Antibody Fv variants against a putative Se/S carrier protein-like domain

The target is a putative Se/S carrier protein-like domain-containing protein from Actinomycetota, possibly just one domain of it: MLGEAGGPTLGVIVFHTTSAAIKADKVLRQTSFATKLVPTPRHLSSDCGLAIRFNWIDKDGVAATLAAQSVEISAIHPLAPKR

The starting Fv, numbered sequentially along each chain: VH: QVQLQESGPGLVKPSETLSLTCTVSGGSISDDGYEWGWIRQPPGKGLEWIGSIDAFEYTLYNPSLKSRVTISVDTSKNQFSLKMNSMTAADTAVYYCARLDMGVYGGSSSSVIYYFDYWGQGTLVTVSS VL: QSALTQPPSVSGAPGQRVAISCTGSSANIGLGHSVHWYQQLPRTAPKLLIYGGSKRPSGVPDRFSGSQSGTSASLVITGLQPEDEADYFCQSYDSSSKEDVFGTGTKVTVL

Computed backbone of the complex, before any changes:
């Protein structure tokens, strides 16, 4: 029943290095997932100023794809209006 | 071309709340490539960043003002707003809204750039006792 | 609270070169965050002059140039013109406080 809680529609992946973020972008561009390389949202703590925005429904698929290509990530965060 | 315009009262009584609105035209406040900020300038003095809001409504605030500042967005009107509680004479200033552009340059942790590319004309707010 | 330090004023005759320094810390310029510059003509809003350390927006003459190194940045105006008489502010991002930080401002006077 997680979807009934009004969960997020978007998420962001943050990285330890710029090179990891760029590799993630290249890897994900080969898939059908809608993703975008964006500046890391400034409210998040991150070692790197680059992040990947993705649709939350794709979270497991995006995470699995990056893991299969040995792309190291720091964290995955939901993006939703604070209200 | 993007244009920003401040609106709101020019006079506020001490201890009351300032409420300003910035109307954005020629662009969308929902564009996640930008943030939207408030900056003030006391007469004859420098610029002070108040805070900013992004397309997901996450905010950053000047730590010295955070306890009394709220920035919000109304996407249906393509506007963002500033509320500042407990106004004093020290808060008399010209208040500007501005668009914060974000981009990526270089390969280090400093690769993200945050700069104000479009500014409103400013509105003077006087706090009169 | 946090501010980048600039000289209060600089002056030059028409045609001369002036330089404006902007000094930060290891949490902002020293961490490699780019420095941006704004020109504020009398009684007007600030206008973007230099971004990303050295890039000029369309319409800004090439006599304005920016550079940065270490914890400091510099704006140079060559061929100084009467219309360059204005206040100039630098700006960067401070990672430790998560704030956009402006410089203290420099008044340029054309003699």
């Amino acid at each position: 029943m997680l979807g009934e809680a009004g969960g997020p529609t978007l998420g962001v992946i943050v990285f330890h290095t710029t090179s990891a973020a760029i590799k993630a972008d290249k890897v994900l561009r080969q898939t059908s997932f809608a993703t975008k390389l964006v500046p890391t949202p400034r409210h998040l703590s991150s070692d790197c100023g680059l992040a990947i925005r993705f649709n939350w429904i794709d979270k497991d698929g995006v995470a699995a794809t990056l893991a299969a290509q040995s792309v190291e990530i720091s964290a995955i965060h939901p993006l939703a209006p604070k209200r | 071309q993007v244009q920003l315009q401040e609106s709101g009262p020019g006079l506020v009584k001490p201890s009351e709340t300032l409420s300003l609105t910035c109307t954005v035209s020629g662009g969308s406040i929902s564009d996640d490539g930008y943030e939207w900020g408030w900056i003030r300038q006391p007469p004859g003095k420098g610029l002070e960043w108040i805070g900013s809001i992004d397309a997901f409504e996450y905010t950053l605030y000047n730590p010295s003002l955070k306890s009394r500042v709220t920035i919000s967005v109304d996407t249906s009107k393509n506007q963002f707003s500033l509320k500042m509680n407990s106004m004093t004479a020290a808060d008399t200033a010209v208040y500007y809204c501005a668009r914060l552009d974000m981009g990526v340059y270089g390969g280090s942790s400093s690769s993200v750039i945050y700069y104000f590319d479009y500014w409103g004309q400013g509105t003077l707010v006087t706090v009169s006792s | 609270q946090s501010a980048l330090t600039q000289p209060p004023s600089v002056s030059g005759a028409p045609g001369q070169r002036v330089a404006i320094s902007c000094t930060g810390s290891s949490a902002n310029i020293g961490l490699g965050h780019s420095v941006h510059w704004y020109q504020q003509l009398p009684r007007t809003a600030p206008k973007l002059l230099i971004y990303g350390g050295s890039k000029r927006p369309s319409g800004v003459p090439d006599r304005f140039s920016g550079s940065q190194s270490g914890t400091s940045a510099s704006l140079v105006i060559t061929g100084l013109q009467p219309e360059d008489e204005a206040d100039y502010f630098c700006q960067s991002y401070d990672s430790s406080s998560k704030e956009d930080v402006f410089g203290t401002g420099t008044k340029v006077t054309v003699l």

Every structure and outcome here reflects a computer's prediction of the interface, not a laboratory measurement.

Changing heavy-chain tyrosine 58 to phenylalanine leaves a weaker predicted binder than the parent, meaning the best design so far. This CDR-H2 change removes a hydroxyl, but neither design docks convincingly, so no contact explains the drop.

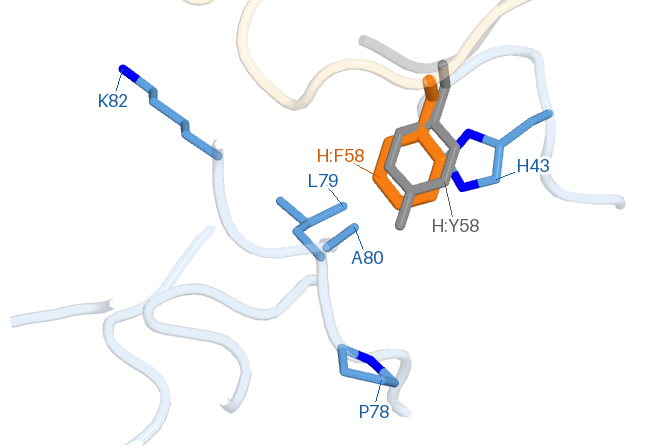
Heavy-chain tyrosine 58 to phenylalanine, with the old side chain in gray, the new one in orange, and target residues including His43 and Lys82 in blue. These views use one predicted model apiece and draw its polar contacts as dashes; only those that persist from model to model count as bonds in the text.

Heavy-chain phenylalanine 56 to aspartate is a probable impairment. It replaces an aromatic ring in CDR-H2 with a small acid, and with no reliable pose before or after, the cause remains open.

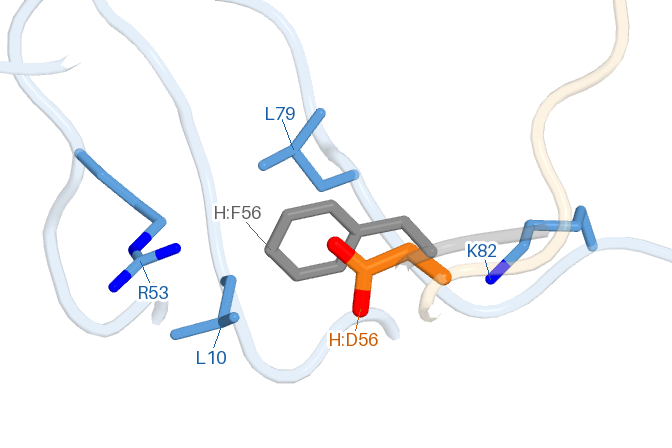
Heavy-chain phenylalanine 56 to aspartate, with target Leu10, Arg53, Leu79 and Lys82.

When heavy-chain tyrosine 58 changes to arginine, predicted affinity falls. The flexible, positive side chain brings no settled pose either, leaving no contacts to interpret. The starting design remains the parent.

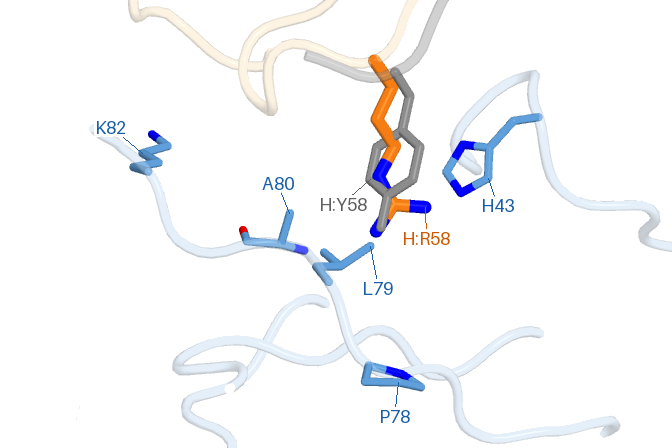
Heavy-chain tyrosine 58 to arginine, with target residues including His43 and Lys82.

The heavy-chain glycine 106 to leucine variant is predicted to bind far better than the parent. A credible pose now appears, with the CDR-H3 leucine resting against target Ile22 on a helix and Leu37 on a strand. Glycine has no side chain to offer this hydrophobic patch, so the leucine probably supplies a missing anchor. This variant becomes the parent.

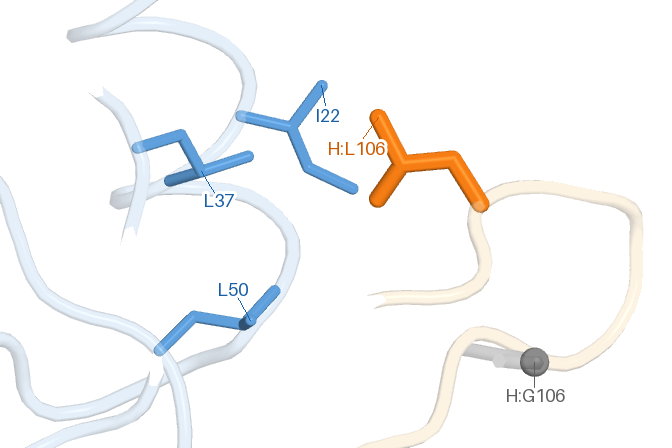
Heavy-chain glycine 106 to leucine, with target Ile22, Leu37 and Leu50 and the old binder laid onto the new pose.

Changing heavy-chain valine 104 to threonine leaves a much weaker predicted binder. The CDR-H3 valine sits against target Val38, Pro39 and Leu50, whereas the variant has no dependable pose. Threonine is nearly the same shape, which suggests that this nonpolar surface tolerates a hydroxyl poorly.

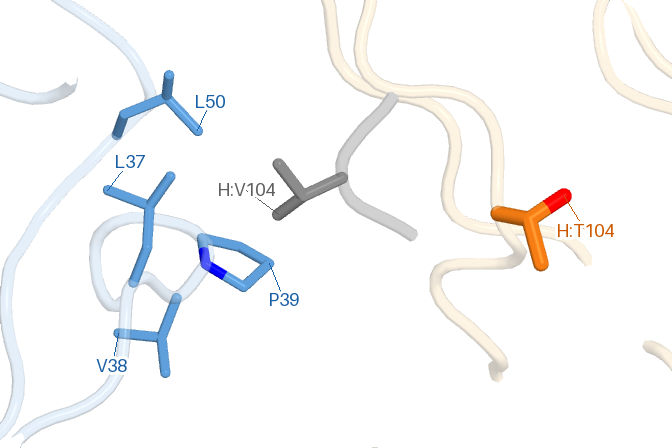
Heavy-chain valine 104 to threonine, laid onto the parent's pose, with target Leu37, Val38, Pro39 and Leu50.

Heavy-chain tyrosine 58 to phenylalanine, now on the Leu106 parent, is again a probable impairment. Either ring lies against target His43 and Lys82, but heavy-chain Val104 loses target Val38 and heavy-chain Val112 loses target Leu50. The hydroxyl may help seat the binder as a whole, though no contact of its own shows how.

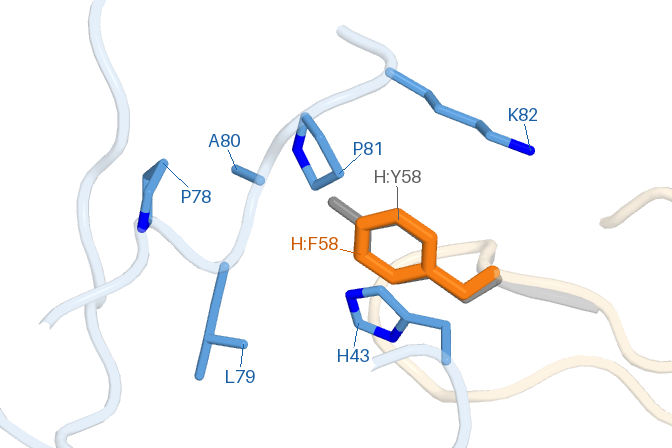
Heavy-chain tyrosine 58 to phenylalanine, with target His43, Lys82 and nearby loop residues.

When light-chain tyrosine 93 changes to phenylalanine, predicted affinity holds. Both rings pack against target Arg42 from CDR-L3, so the hydroxyl seems dispensable. Light-chain Lys98 loses its hydrogen bond to the backbone of that arginine at no evident cost. The parent keeps its tyrosine.

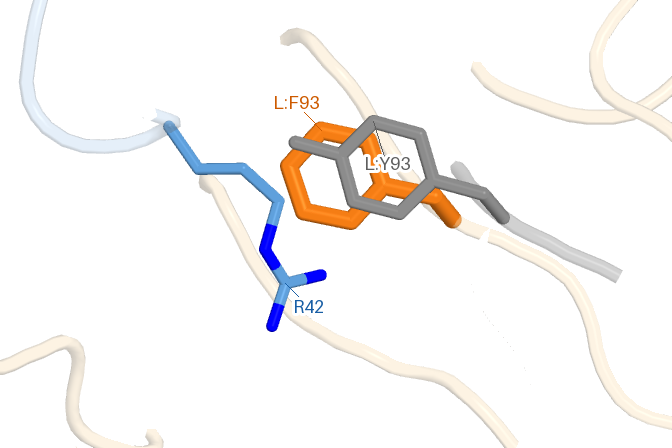
Light-chain tyrosine 93 to phenylalanine, with target Arg42.

The light-chain histidine 33 to tyrosine variant is predicted to bind better than the parent. The CDR-L1 histidine makes no consistent contact, while the longer tyrosine just reaches target Gly49, which heavy-chain Val112 stops packing against. The ring may fill out the edge of the interface, but so light a touch hardly explains the gain. The change is carried forward.

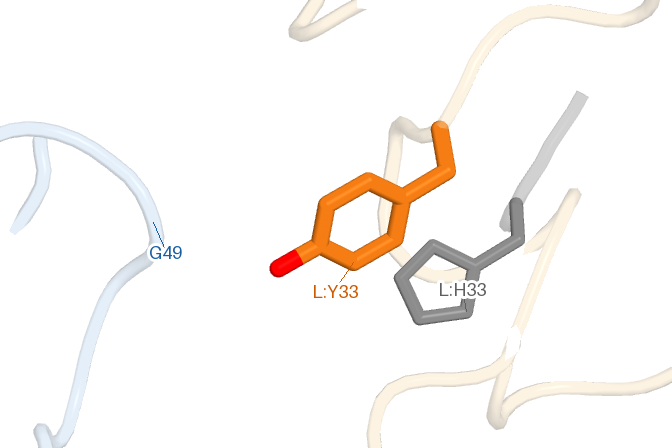
Light-chain histidine 33 to tyrosine, with target Gly49.

Changing heavy-chain leucine 60 to serine leaves a far weaker predicted binder. The CDR-H2 leucine packs against target Arg42, which serine only grazes, and light-chain Lys98 loses its bond to the arginine's backbone. Since that bond was lost harmlessly before, the missing nonpolar support for the long arginine side chain is the likelier cause.

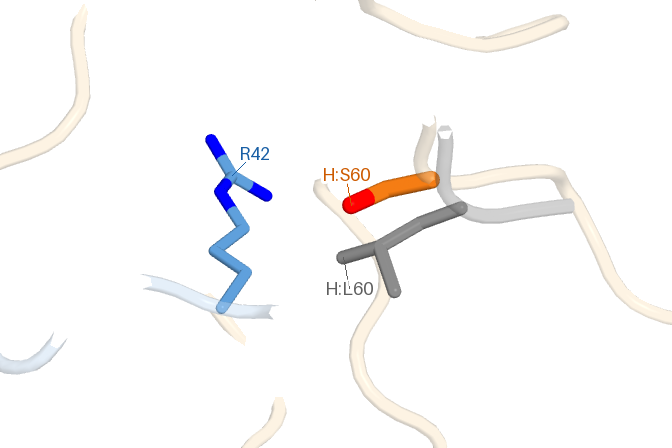
Heavy-chain leucine 60 to serine, with target Arg42.

Heavy-chain leucine 106 to aspartate is a probable impairment, and a large one. The packing against target Ile22 and Leu37 disappears, and the aspartate finds no steady partner. A carboxylate is costly to bury, and like glycine it presumably leaves the hydrophobic patch uncovered.

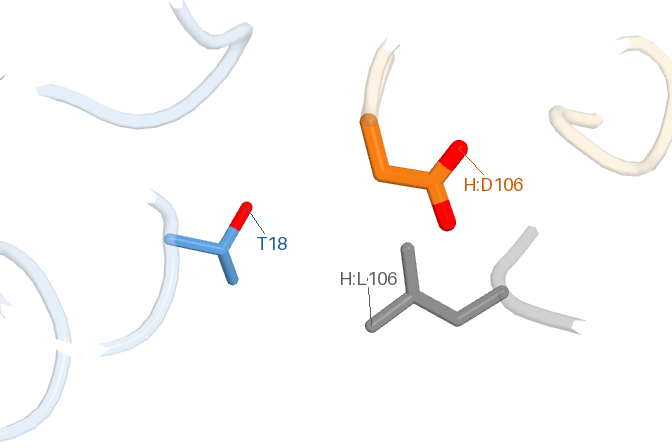
Heavy-chain leucine 106 to aspartate, with target Thr18 and the old binder laid onto the new pose.

When heavy-chain methionine 102 changes to lysine, predicted affinity rises. The CDR-H3 methionine packs against target Pro39, while lysine only brushes it, and heavy-chain Phe56 gains contact with target Met1. The lysine forms no salt bridge with the target, so the benefit may be indirect, and the contacts leave it largely unexplained. This variant becomes the parent.

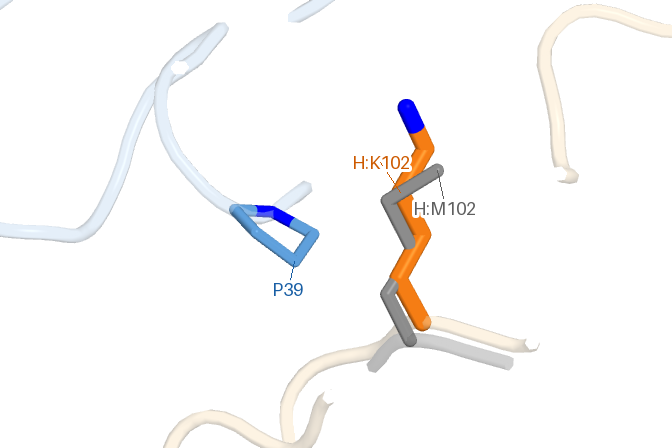
Heavy-chain methionine 102 to lysine, with target Pro39.

The heavy-chain leucine 60 to phenylalanine variant is predicted to bind worse than the parent. The ring keeps the contact with target Arg42 and adds His43, so more contact is not necessarily better. Taken with the serine result, this suggests a space that suits a medium-sized aliphatic side chain.

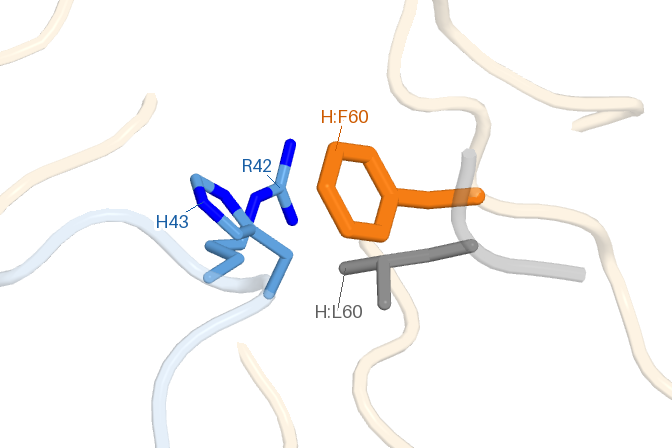
Heavy-chain leucine 60 to phenylalanine, with target Arg42 and His43.

Changing heavy-chain serine 52 to threonine leaves an equally good predicted binder. The CDR-H2 serine hardly meets target Arg42, whereas threonine hydrogen-bonds to it, and heavy-chain Tyr114 gains a bond to the backbone of target Thr40. These bonds may only repay the cost of displacing water. The change is not kept.

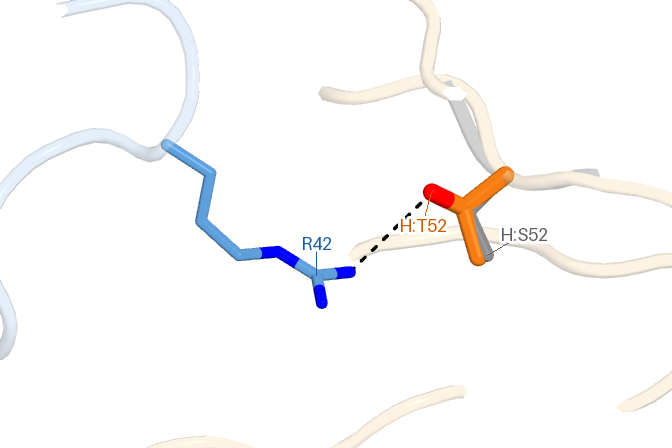
Heavy-chain serine 52 to threonine, with target Arg42.

Heavy-chain tyrosine 114 to phenylalanine is a probable wash. Either CDR-H3 ring lies against target Pro39 and Arg42, suggesting that the ring does the work without the hydroxyl. The parent stays as it is.

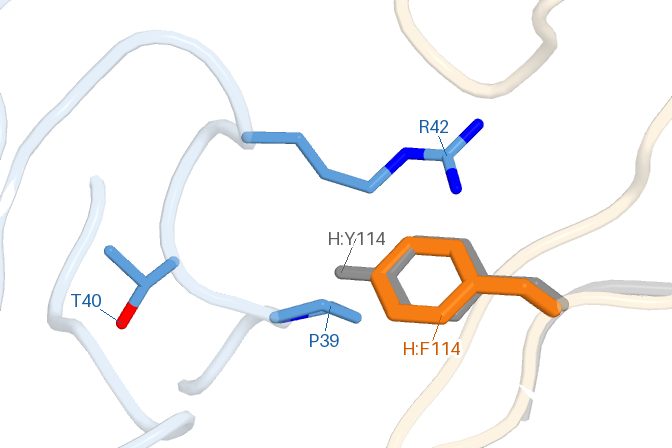
Heavy-chain tyrosine 114 to phenylalanine, with target Pro39, Thr40 and Arg42.

When heavy-chain tyrosine 58 changes to leucine, predicted affinity falls sharply. Leucine still meets target His43 but no longer Lys82. Heavy-chain Phe56 loses both its contact with target Met1 and its backbone hydrogen bond to Lys82, and a new contact between heavy-chain Glu57 and target Arg83 does not compensate. The full tyrosine side chain probably helps hold the target's C-terminal tail against CDR-H2.

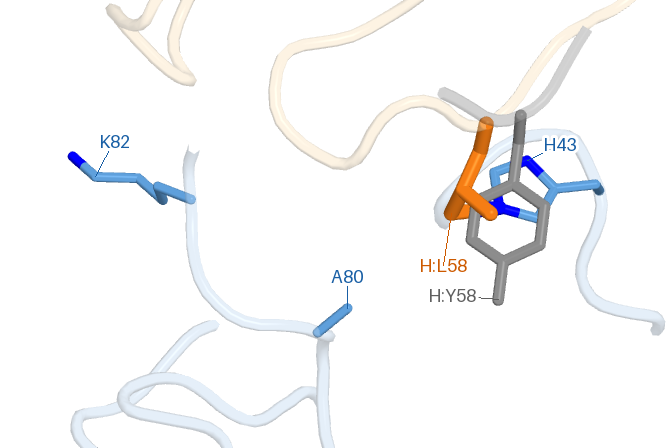
Heavy-chain tyrosine 58 to leucine, with target His43, Ala80 and Lys82.

The heavy-chain aspartate 32 to tyrosine variant is predicted to bind about as well as the parent. In CDR-H1, a salt bridge to target Arg53 gives way to packing against Arg53 and Leu10, apparently an even trade. The aspartate is retained.

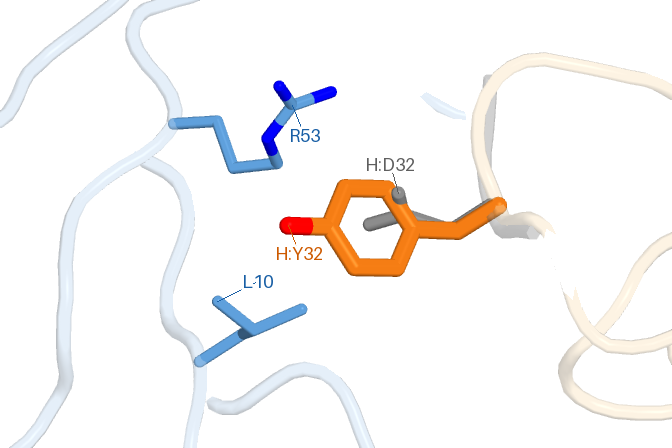
Heavy-chain aspartate 32 to tyrosine, with target Leu10 and Arg53.

Changing heavy-chain aspartate 32 to asparagine leaves predicted binding about the same. The salt bridge to target Arg53 becomes a hydrogen bond, and heavy-chain Tyr114 picks up a bond to the backbone of target Thr40. Negative charge again seems optional here, and the parent is unchanged.

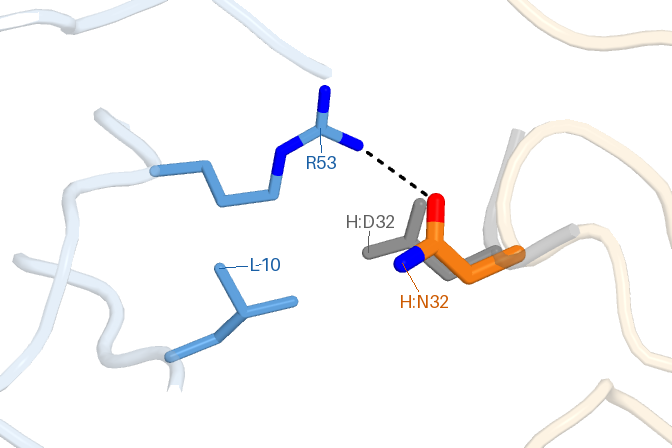
Heavy-chain aspartate 32 to asparagine, with target Leu10 and Arg53.

Heavy-chain glycine 103 to threonine is a probable impairment. Both residues only skim target Pro39, and heavy-chain Phe56 loses its contact with target Met1. A branched side chain may restrict the CDR-H3 backbone next to Val104, though the contacts do not establish this.

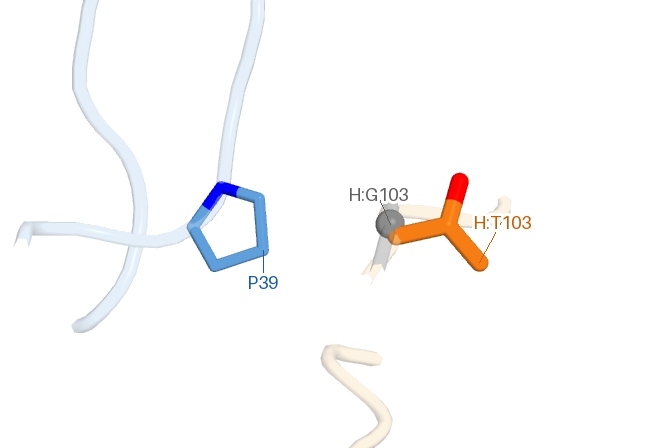
Heavy-chain glycine 103 to threonine, with target Pro39.

The best design overall carries heavy-chain glycine 106 to leucine, light-chain histidine 33 to tyrosine and heavy-chain methionine 102 to lysine. It is predicted to bind far better than the starting Fv, with moderate confidence in the modelled interface.

Its sequence: VH: QVQLQESGPGLVKPSETLSLTCTVSGGSISDDGYEWGWIRQPPGKGLEWIGSIDAFEYTLYNPSLKSRVTISVDTSKNQFSLKMNSMTAADTAVYYCARLDKGVYLGSSSSVIYYFDYWGQGTLVTVSS VL: QSALTQPPSVSGAPGQRVAISCTGSSANIGLGYSVHWYQQLPRTAPKLLIYGGSKRPSGVPDRFSGSQSGTSASLVITGLQPEDEADYFCQSYDSSSKEDVFGTGTKVTVL

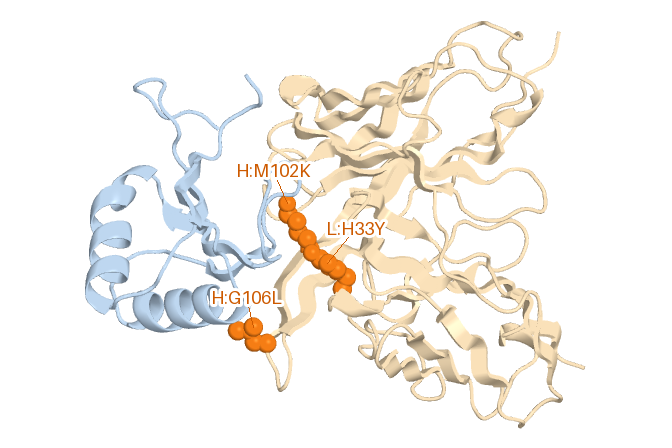
The whole final complex, with the target in pale blue, the binder in pale orange and the side chains that differ from the start as orange spheres.

The predictions favor a binder that covers target Ile22, Leu37, Val38, Pro39 and Leu50 with aliphatic side chains, here heavy-chain Leu106, Val104 and Val112. They also favor surrounding target Arg42. Heavy-chain Leu60 and aromatic rings at heavy-chain 114 and light-chain 93 pack against it, while heavy-chain Glu35 and light-chain Asp100 form salt bridges to it and light-chain Lys98 bonds to its backbone. Those three charged residues are modelled contacts that no variant tests directly.

At the target's tail, the predictions favor heavy-chain Tyr58 against His43 and Lys82. Beside it, heavy-chain Phe56 packs against target Met1, Leu10, Leu79 and Ala80 and makes a backbone hydrogen bond with Lys82. Light-chain Tyr33 and heavy-chain Lys102 are preferred for less clear reasons, while heavy-chain 32 accepts aspartate, asparagine or tyrosine opposite target Arg53.

The changes to avoid, on these predictions, are all in the heavy chain: polar or charged side chains at 104 and 106, a much smaller or bulkier one at 60, an acid at 56, threonine in place of Gly103, and any of the tested replacements for Tyr58.